The target is a DUF3558 domain-containing protein from Actinoalloteichus.

Target sequence: MTRSLSTRRWTAAPTAFVLAGAIAGCTTAEAGRSLPVEEGPTAVDTSSAHPGASGTPDATVGEKLAAMHPCEVLSDEQLDGIGLDPATATLDDVGVIYACNYRPGPGIRPSVALNLDTYGGVDTLELTNYQPEETQVGSLRALRITDSLDIEFCQFALDLDGEATVSVMVRGIRDGGSTDEPCEMAERVATAVEPLLPR

Starting nanobody, numbered sequentially along the chain: EVQLAESGGGLVEPGGSLRLSCAASGRTGEYLRNGWGRQAPGKQRELVATIYFYLMIFYVDSVKGRFTISRDNAKNTVYLQMNSLKPEDTAVYYCNARPGPFMHDDDDSWGQGTQVTVSS

This is the structural model for those sequences.
Amino acid sequence: MTRSLSTRRWTAAPTAFVLAGAIAGCTTAEAGRSLPVEEGPTAVDTSSAHPGASGTPDATVGEKLAAMHPCEVLSDEQLDGIGLDPATATLDDVGVIYACNYRPGPGIRPSVALNLDTYGGVDTLELTNYQPEETQVGSLRALRITDSLDIEFCQFALDLDGEATVSVMVRGIRDGGSTDEPCEMAERVATAVEPLLPR
Amino acid sequence: EVQLAESGGGLVEPGGSLRLSCAASGRTGEYLRNGWGRQAPGKQRELVATIYFYLMIFYVDSVKGRFTISRDNAKNTVYLQMNSLKPEDTAVYYCNARPGPFMHDDDDSWGQGTQVTVSS
């Protein structure tokens, strides 16, 4: 699949939005200037899919996480116990994304993704459109993230020393299911994953 | 196939600000990544600011602390707030969207581009 090398022609877009964009720069923009720049390397590398694996005893939690494969974190038995079909496991390894996707069966809701994010802790996430709630899963600080405009979405994001994040993202409600199901599934998966994560 | 419409470019003095908008229409849905690239004269196009799945955001080092990406999910619109603009930020800025794994279109989509010129 050579998708990143496509030289496809640019899609012409309607220019109906010409009126919107230009905000006069006379107002102070003090609220929007701060990035959460923790003392760290220039860690964002858009040319790298994920860091090389290292299993050394002196490795950081991020390096230990980078040695893990997202589709191998949970065993088939754990997936079955959660109600997810191991045969539906699909790896996403695209750009900075390194995730495994699961379903209860082919084409059956909800979809569940386990993402191993070695690029920063939960405080680096983009939360503007979401309703994050501080919580804890096992020994880890976590965010329970919902979207008031999408009741079928829930993400648990588990913080690893402020250096990395493990996210469980759930989309969908089974037929006849309740609006609580996305977060219940996300929490169930996060709880199963937490003991397996590096410290 | 998703259609992307950029707006908000223009001519601005060094130190000034612009806000770019990119509205998505057509086959919209979950995006693996959605954000902005730019191409300066004589250079290759580079990603500048990107929101990925799982709420991950990234900036190229040259714009960290000055540019802020955000997304309004209800409007299928991604924004780039560009502050403290420098002459080296002069480029055509392109909106980018890459479909998620549940969409059949695997290709990146790019808008037509909007010119940003930073000149005294």
């Amino acid at each position: 699949m050579t998708r990143s090398l496509s030289t496809r022609r640019w899609t012409a877009a309607p220019t109906a939005f010409v009126l919107a964009g230009a905000i006069a720069g006379c107002t102070t923009a003090e609220a929007g200037r701060s990035l959460p720049v923790e003392e760290g390397p220039t860690a964002v590398d858009t040319s790298s899919a994920h860091p090389g694996a290292s299993g050394t005893p002196d490795a950081t939690v991020g390096e230990k996480l980078a040695a893990m494969h997202p589709c191998e974190v949970l065993s088939d038995e754990q997936l079955d116990g959660i109600g997810l079909d191991p045969a539906t496991a699909t790896l996403d390894d695209v750009g900075v994304i390194y995730a495994c996707n699961y379903r209860p069966g082919p084409g059956i809701r909800p979809s569940v993704a386990l993402n191993l994010d070695t690029y920063g802790g939960v405080d680096t996430l983009e939360l503007t459109n979401y309703q994050p709630e501080e919580t804890q899963v096992g020994s880890l600080r976590a965010l329970r993230i919902t979207d008031s405009l999408d009741i079928e979405f829930c993400q648990f994001a588990l913080d690893l020393d402020g250096e990395a994040t493990v996210s469980v993202m759930v989309r969908g409600i089974r037929d006849g299911g309740s609006t609580d199901e996305p977060c219940e599934m996300a929490e169930r998966v996060a709880t199963a994953v937490e003991p397996l994560l590096p410290r | 196939e998703v259609q992307l419409a950029e707006s908000g470019g223009g001519l601005v003095e060094p130190g000034g600000s612009l806000r770019l908008s990119c509205a998505a229409s057509g086959r919209t849905g979950e995006y693996l990544r959605n954000g902005w690239g730019r191409q300066a004269p004589g250079k290759q196009r580079e990603l500048v600011a990107t929101i990925y799945f799982y709420l991950m955001i990234f900036y190229v080092d040259s714009v960290k602390g000055r540019f802020t990406i955000s997304r309004d999910n209800a409007k299928n619109t991604v924004y780039l707030q560009m502050n403290s603009l420098k002459p080296e930020d002069t480029a055509v800025y392109y909106c980018n969207a890459r479909p998620g794994p549940f969409m059949h279109d695997d290709d990146d989509s790019w808008g037509q581009g909007t010119q940003v010129t930073v000149s005294s």

All structures and binding effects described here were computed, and none was measured.

Pro101Ser, in the binder's CDR3, was predicted to leave binding about the same. Serine kept proline's contact with target Asp92 and added a hydrogen bond to target Asn101. However, the pose shifted and the binder's framework lost hydrogen bonds to target Asn129 and Tyr130, possibly cancelling any gain. The starting design remained the parent.

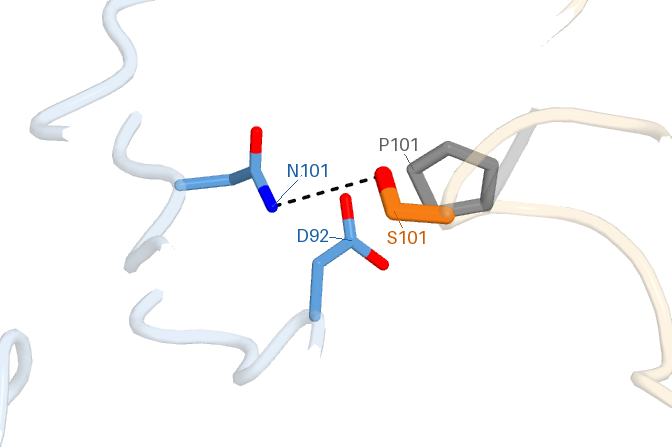
Pro101Ser near target Asp92 and Asn101, with the old binder laid onto the new pose (old side chain gray, new one orange, target residues blue). Dashes in these pictures mark polar contacts in a single prediction; the text counts only contacts that most of the models share.

With Phe53Ile in CDR2, the nanobody was predicted to bind better. Phenylalanine had rested against target Met169, whereas isoleucine touched both Met169 and Ile97 in an adjusted pose. A compact, branched side chain may fit this hydrophobic strand surface more easily than a ring. This design became the parent.

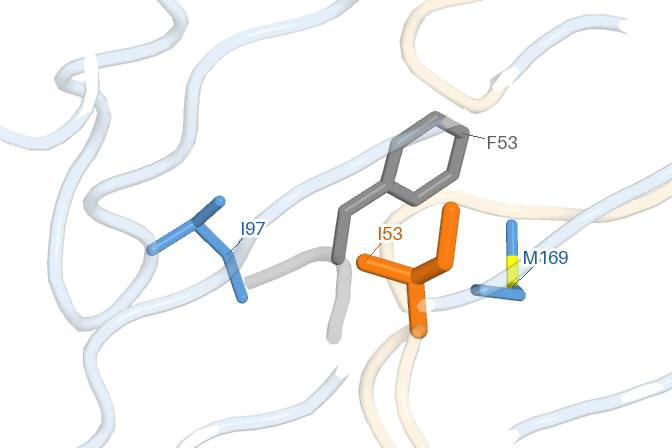
Phe53Ile with target Ile97 and Met169.

The modelled interface deteriorated sharply with Tyr59Ser + Pro101Gly + Asp108Ser, and the design was dropped. In CDR2, Tyr59 had lain against target Gly32, with backbone hydrogen bonds to target Arg33 and Leu35. The two CDR3 residues had made little or no contact. The variant could not be placed reliably, so lost packing and a looser loop are only possible explanations.

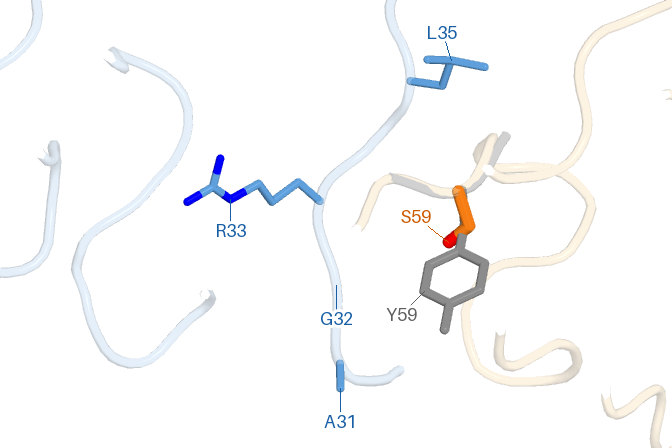
Tyr59Ser laid onto the earlier design's pose, with target Ala31, Gly32, Arg33 and Leu35.

Leu32Pro + Leu55Val + Asp106Ser was predicted to bind much worse and was discarded. Leu32 in CDR1 had covered target Val94 and Ile97, Leu55 in CDR2 had reached target Tyr130, Ile145 and Gln155, and Asp106 in CDR3 had no stable partner. No dependable pose emerged. Proline may have distorted CDR1, or valine may have been too short for its site.

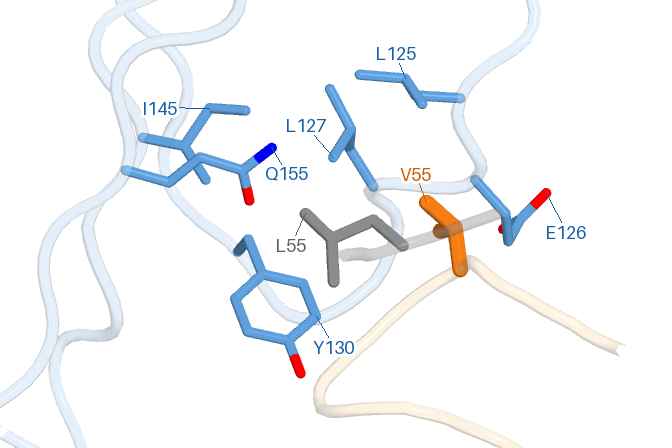
Leu55Val with target Leu125, Glu126, Leu127, Tyr130, Ile145 and Gln155.

Leu55Tyr + Ile57Tyr + Phe102Tyr was expected to hurt badly, and the parent was kept. In CDR2, Leu55 had formed a backbone hydrogen bond with target Glu126 while Ile57 leaned on the same residue. Phe102 in CDR3 had only grazed the target. Two bulky rings might crowd the area around Glu126, but the variant's position was too uncertain to show this.

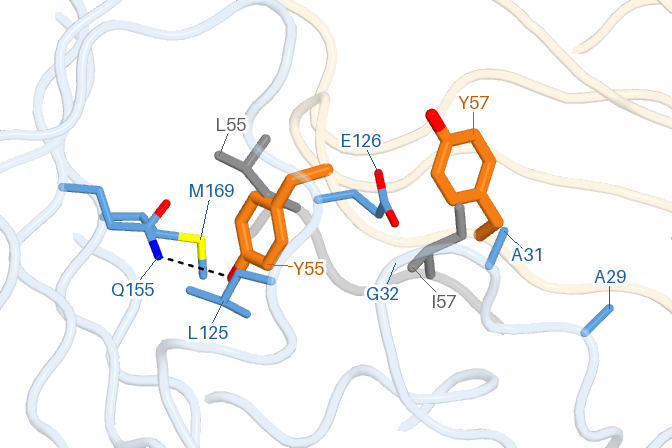
Leu55Tyr + Ile57Tyr with target residues including Leu125, Glu126, Gln155 and Met169.

The modelled interface improved with Met56Arg + Phe58Tyr + Met103Leu, which became the parent. In CDR2, Met56 had simply packed against target residues including Val96, Asp117 and Tyr119. Arginine still touched Val96 and Tyr119, but also formed a salt bridge with Asp117 and hydrogen bonds to target Gly120 and Thr124. Its long stem and charged tip seem suited to a greasy surface beside an acid and backbone acceptors. Tyr58 retained only the Val96 contact, and position 103 in CDR3 had no lasting contact before or after. Arg56 was the likeliest contributor, though it was not tested alone.

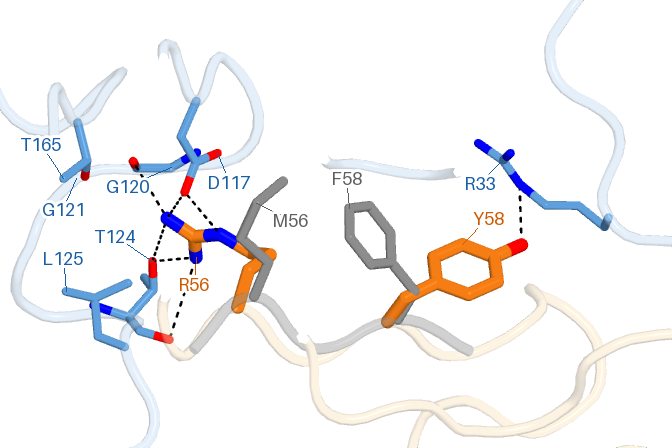
Met56Arg + Phe58Tyr with target residues including Asp117, Gly120 and Thr124.

Glu30Gly + Pro101Ser + Asp106Glu made little difference to predicted binding and was not carried forward. Glycine gave up the salt bridge between CDR1 and target Arg171, Ser101 hydrogen-bonded to target Asp92, and Glu106 found no steady partner. The salt bridge was apparently dispensable, or its loss was offset.

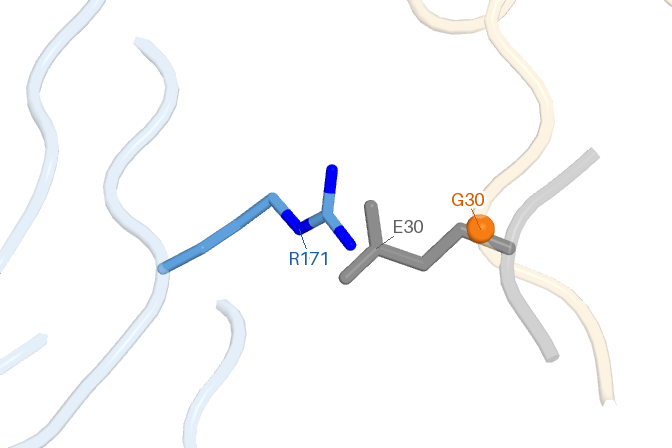
Glu30Gly with target Arg171.

Tyr52Asn + Arg56Met + Phe102Pro was predicted to bind worse and was set aside. In CDR2, Tyr52 had spanned target Gly95, Val96 and Ile97, but asparagine reached only Ile97. Methionine lost the salt bridge and hydrogen bonds of Arg56, and proline lost the packing of Phe102 on target Asn101, Arg103 and Ser111. Any of these losses could have contributed.

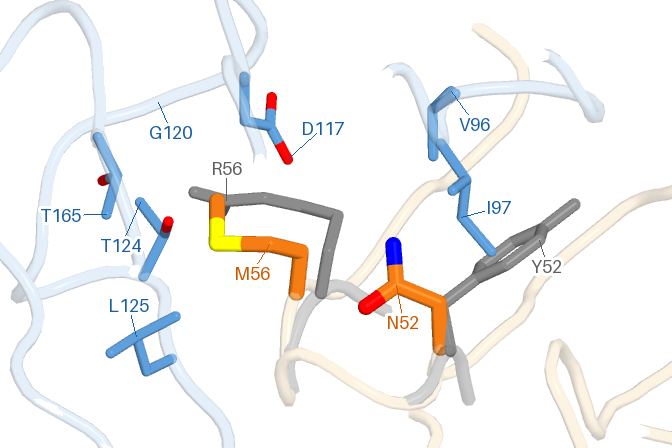
Arg56Met + Tyr52Asn with target residues including Val96, Ile97, Asp117, Gly120 and Thr124.

Pro101Ser, alone on the current parent, was expected neither to help nor to hurt and was not kept. Proline had brushed target Asp92 and Asn101, and serine made no persistent contact. This position seemed to contribute little in this parent.

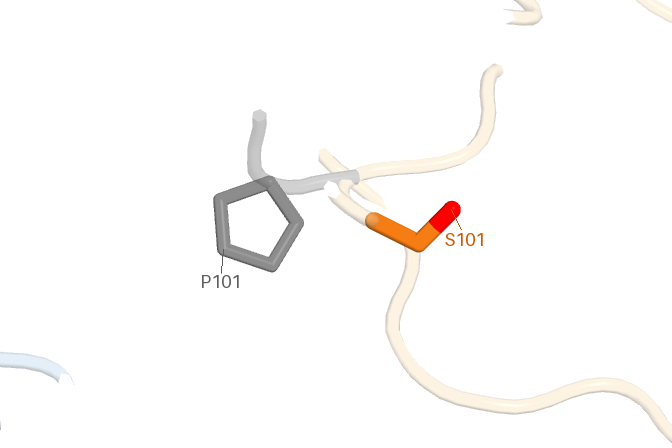
Pro101Ser, with the old binder laid onto the new pose and no target residue close enough to be drawn.

With Glu30Trp + Ile57Asn + Pro101Ile, the modelled interface deteriorated, so the parent stayed. Tryptophan exchanged the salt bridge to target Arg171 for packing on Arg171 and Met169. Asn57 still touched target Glu126, and Ile101 met target Asn101. The pose shifted and binder Arg56 lost its hydrogen bond to the backbone of target Thr124, suggesting that the new packing came at the expense of CDR2.

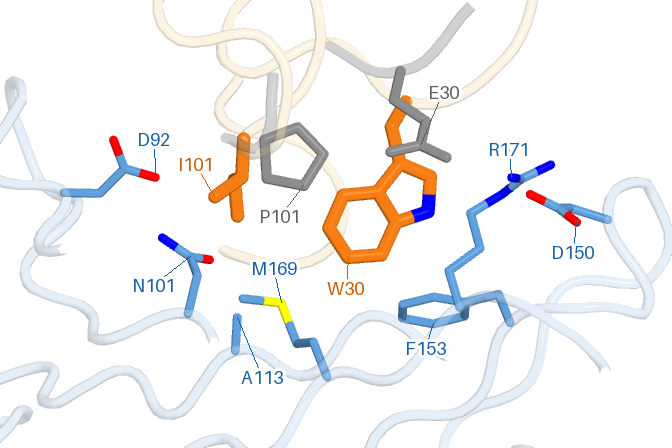
Glu30Trp + Pro101Ile with target residues including Asn101, Met169 and Arg171.

Predicted binding held steady with Tyr54Phe + Phe102Pro + Asp107Leu, which was not adopted. In CDR2, phenylalanine reproduced the packing of Tyr54 on target Ile97, Ala99, Ala113, Asn115 and Met169, along with its backbone hydrogen bond to target Gln155. The hydroxyl therefore seemed unnecessary. In CDR3, Pro102 lost the phenylalanine's contacts at no evident net cost, and position 107 stayed out of the interface.

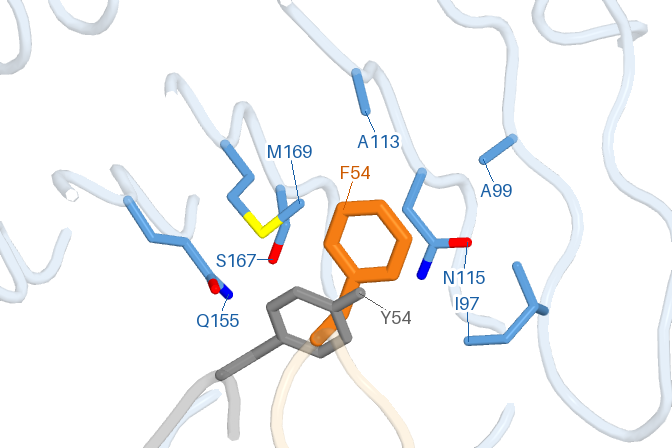
Tyr54Phe with target residues including Ile97, Ala99, Ala113, Asn115 and Met169.

Tyr54Ala + Ile57Arg + Phe102Gln was predicted to bind far worse and was dropped. Alanine left the site of the Tyr54 ring unfilled and just skimmed target Gln155. Arg57 gained a salt bridge with target Glu126, while Gln102 had no stable contact. Since the previous design had tolerated losing Phe102, the missing ring at 54 was a strong suspect, although Arg57 could also have hurt.

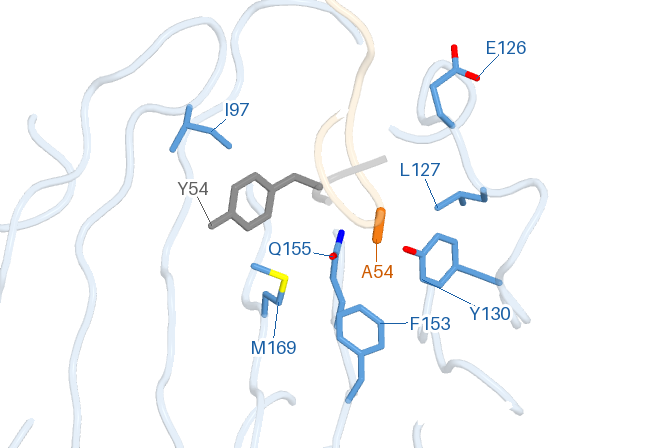
Tyr54Ala with target residues including Ile97, Gln155 and Met169.

The modelled interface was about as good with Ile53Gln + Leu55Met + Phe102Tyr as with the parent, which was retained. Gln53 still lay against target Met169, and Tyr102 kept contact with target Arg103 and Ser111. Met55 preserved the backbone bond to target Glu126 and the packing on Tyr130 and Ile145, and extended to Leu127 and Phe153. A flexible hydrophobic chain apparently suited this site, though the wider reach brought no net gain.

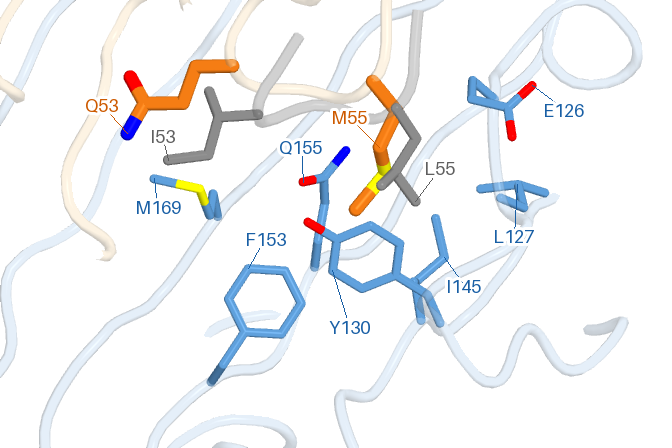
Leu55Met + Ile53Gln with target residues including Glu126, Tyr130, Ile145, Phe153 and Met169.

Tyr52Trp was expected to hurt and was not kept. Tryptophan maintained the contacts with target Gly95, Val96 and Ile97 and added Val94, while the pose moved and binder Arg98 lost Val94. The contacts do not clearly explain the decline, but the larger ring may have fitted less well.

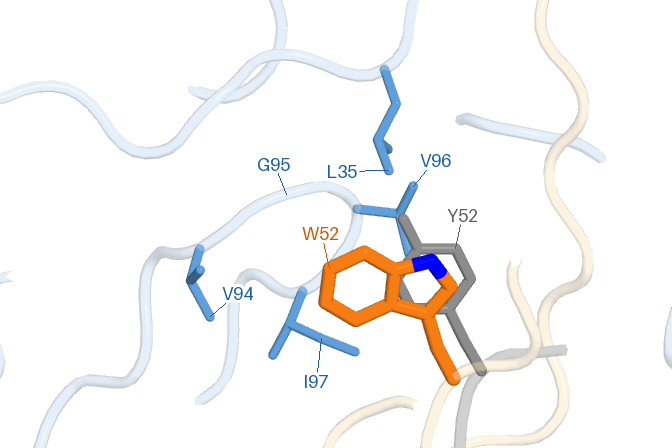
Tyr52Trp with target Leu35, Val94, Gly95, Val96 and Ile97.

Glu30Gly + Leu32Phe + Asp106Glu was predicted to bind better and became the parent. Like leucine, Phe32 covered target Val94 and Ile97, but with a broader hydrophobic face. Gly30 gave up the salt bridge to target Arg171, and Glu106 had no regular contact. As the pose shifted, binder Phe102 reached target Val112 and the backbone of binder Leu103 hydrogen-bonded to target Asp92. The other two replacements had earlier been neutral alongside Pro101Ser, itself neutral, which points to Phe32 as the probable source of the gain.

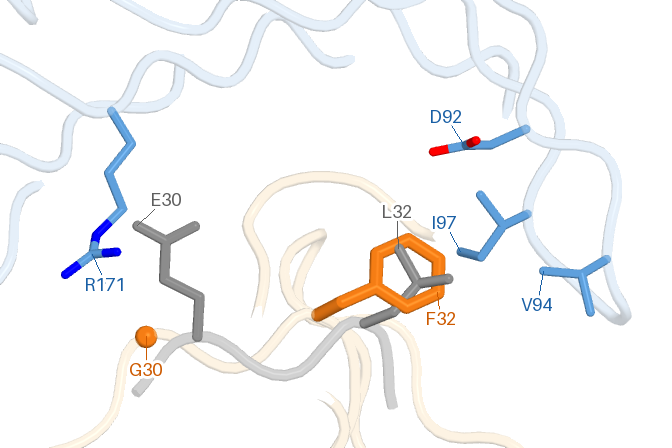
Leu32Phe + Glu30Gly with target Asp92, Val94, Ile97 and Arg171.

For Ile57Arg + Tyr58Asn + Asp108Glu, the modelled interface deteriorated greatly, and the parent stood. Arg57 again formed a salt bridge with target Glu126, Asn58 still touched target Val96, and position 108 remained unengaged. The binder shifted, and its Phe102 lost target Arg103 and Ser111. A small polar residue may cover Val96 poorly, but Arg57 was also suspect, as both designs containing it had fared badly.

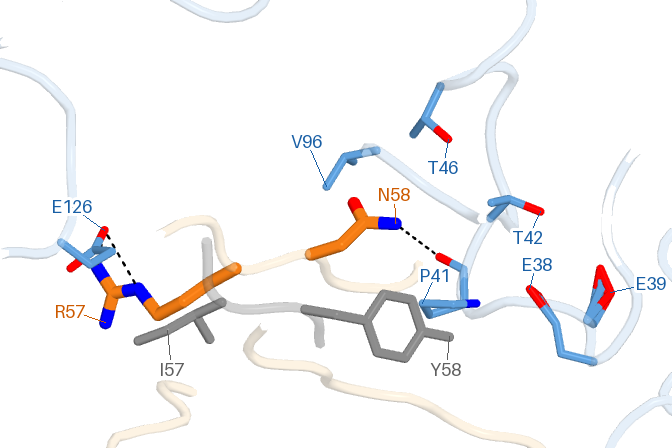
Tyr58Asn + Ile57Arg with target residues including Val96 and Glu126.

Gly29Arg + Tyr52Phe + Arg98Gln was expected to hurt considerably and was discarded. In CDR1, Gly29 had only grazed target Arg171. Arginine formed a salt bridge with target Asp150 but put a positive charge close to Arg171. Phe52 kept the packing on target Val96 and Ile97, and position 98 in CDR3 had no stable contact in either design. Charge repulsion or the loss of glycine's flexibility may have driven the shift in pose, which broke the bond from binder Leu103 to target Asp92.

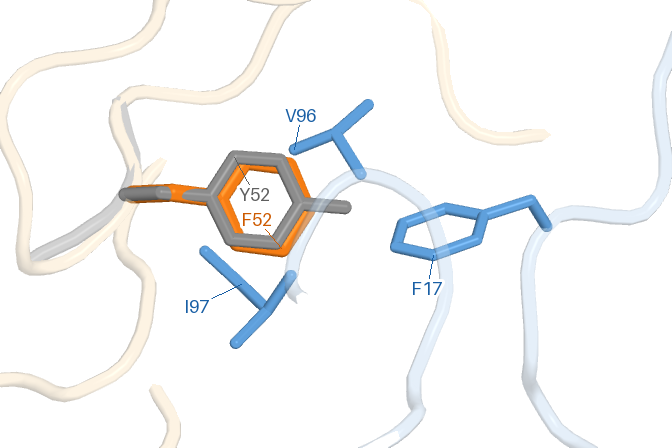
Tyr52Phe with target Phe17, Val96 and Ile97, the old binder laid onto the new pose.

Gly30Gln + Phe102Thr + Asp108Ile was predicted to bind much worse and was not carried forward. Gln30 gained packing on target Tyr130 and Phe153 and hydrogen bonds to target Asp147 and Arg171, while Ile108 found no partner. Thr102 lost the ring's contacts with target Asn101, Arg103, Ser111 and Val112, and neighboring CDR3 residues lost their bonds to target Asp92 and Arg103. Phe102 may have mattered more in this parent than in the earlier one, though the replacements were not separated.

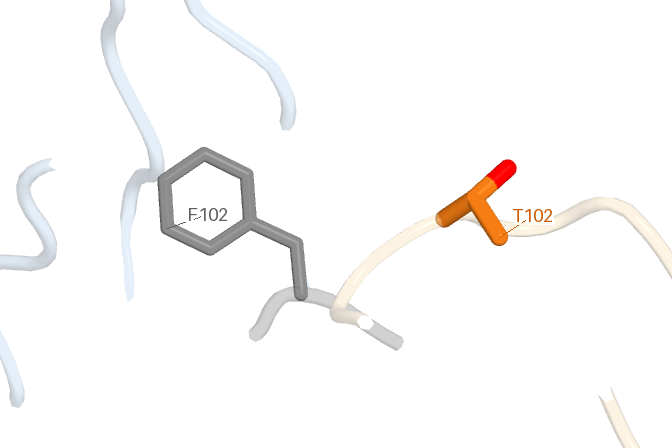
Phe102Thr, with the old binder laid onto the new pose and no target residue close enough to be drawn.

The best design overall carried Glu30Gly + Leu32Phe + Phe53Ile + Met56Arg + Phe58Tyr + Met103Leu + Asp106Glu. It was predicted to bind far better than the starting nanobody, with a confidently modelled interface.

Final sequence: EVQLAESGGGLVEPGGSLRLSCAASGRTGGYFRNGWGRQAPGKQRELVATIYIYLRIYYVDSVKGRFTISRDNAKNTVYLQMNSLKPEDTAVYYCNARPGPFLHDEDDSWGQGTQVTVSS

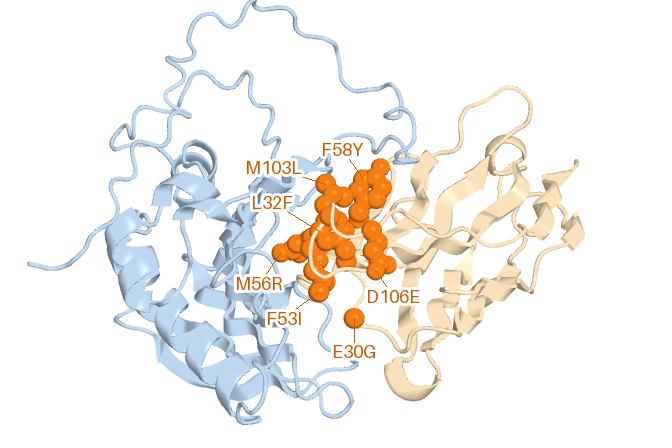
The whole final complex, with the target pale blue, the binder pale orange and side chains that differ from the start as orange spheres.

The predictions favored an interface carried by CDR2 and centered on the target's hydrophobic surface around Val94, Val96, Ile97 and Met169. On the binder, that meant phenylalanine at 32, tyrosine at 52, isoleucine rather than phenylalanine at 53, and tyrosine or phenylalanine at 54. Leucine or methionine suited 55, beside target Tyr130 and Ile145, with isoleucine at 57 and an aromatic ring at 58. The favored charged anchor was arginine at 56, facing target Asp117, Gly120 and Thr124. In the final pose, binder Phe102 and the backbone of Leu103 added support from CDR3, whereas positions 106 to 108 made no lasting contact.

The predictions argued against tryptophan at 52. Less certainly, because these replacements came in groups, they also disfavored removing the ring at 52, 54 or 58, putting proline at 32 or valine or tyrosine at 55, replacing Ile57, shrinking Phe102 in the final design, and adding positive charge near target Arg171. Extra contacts, even salt bridges, were often not enough to improve predicted binding when existing ones were lost.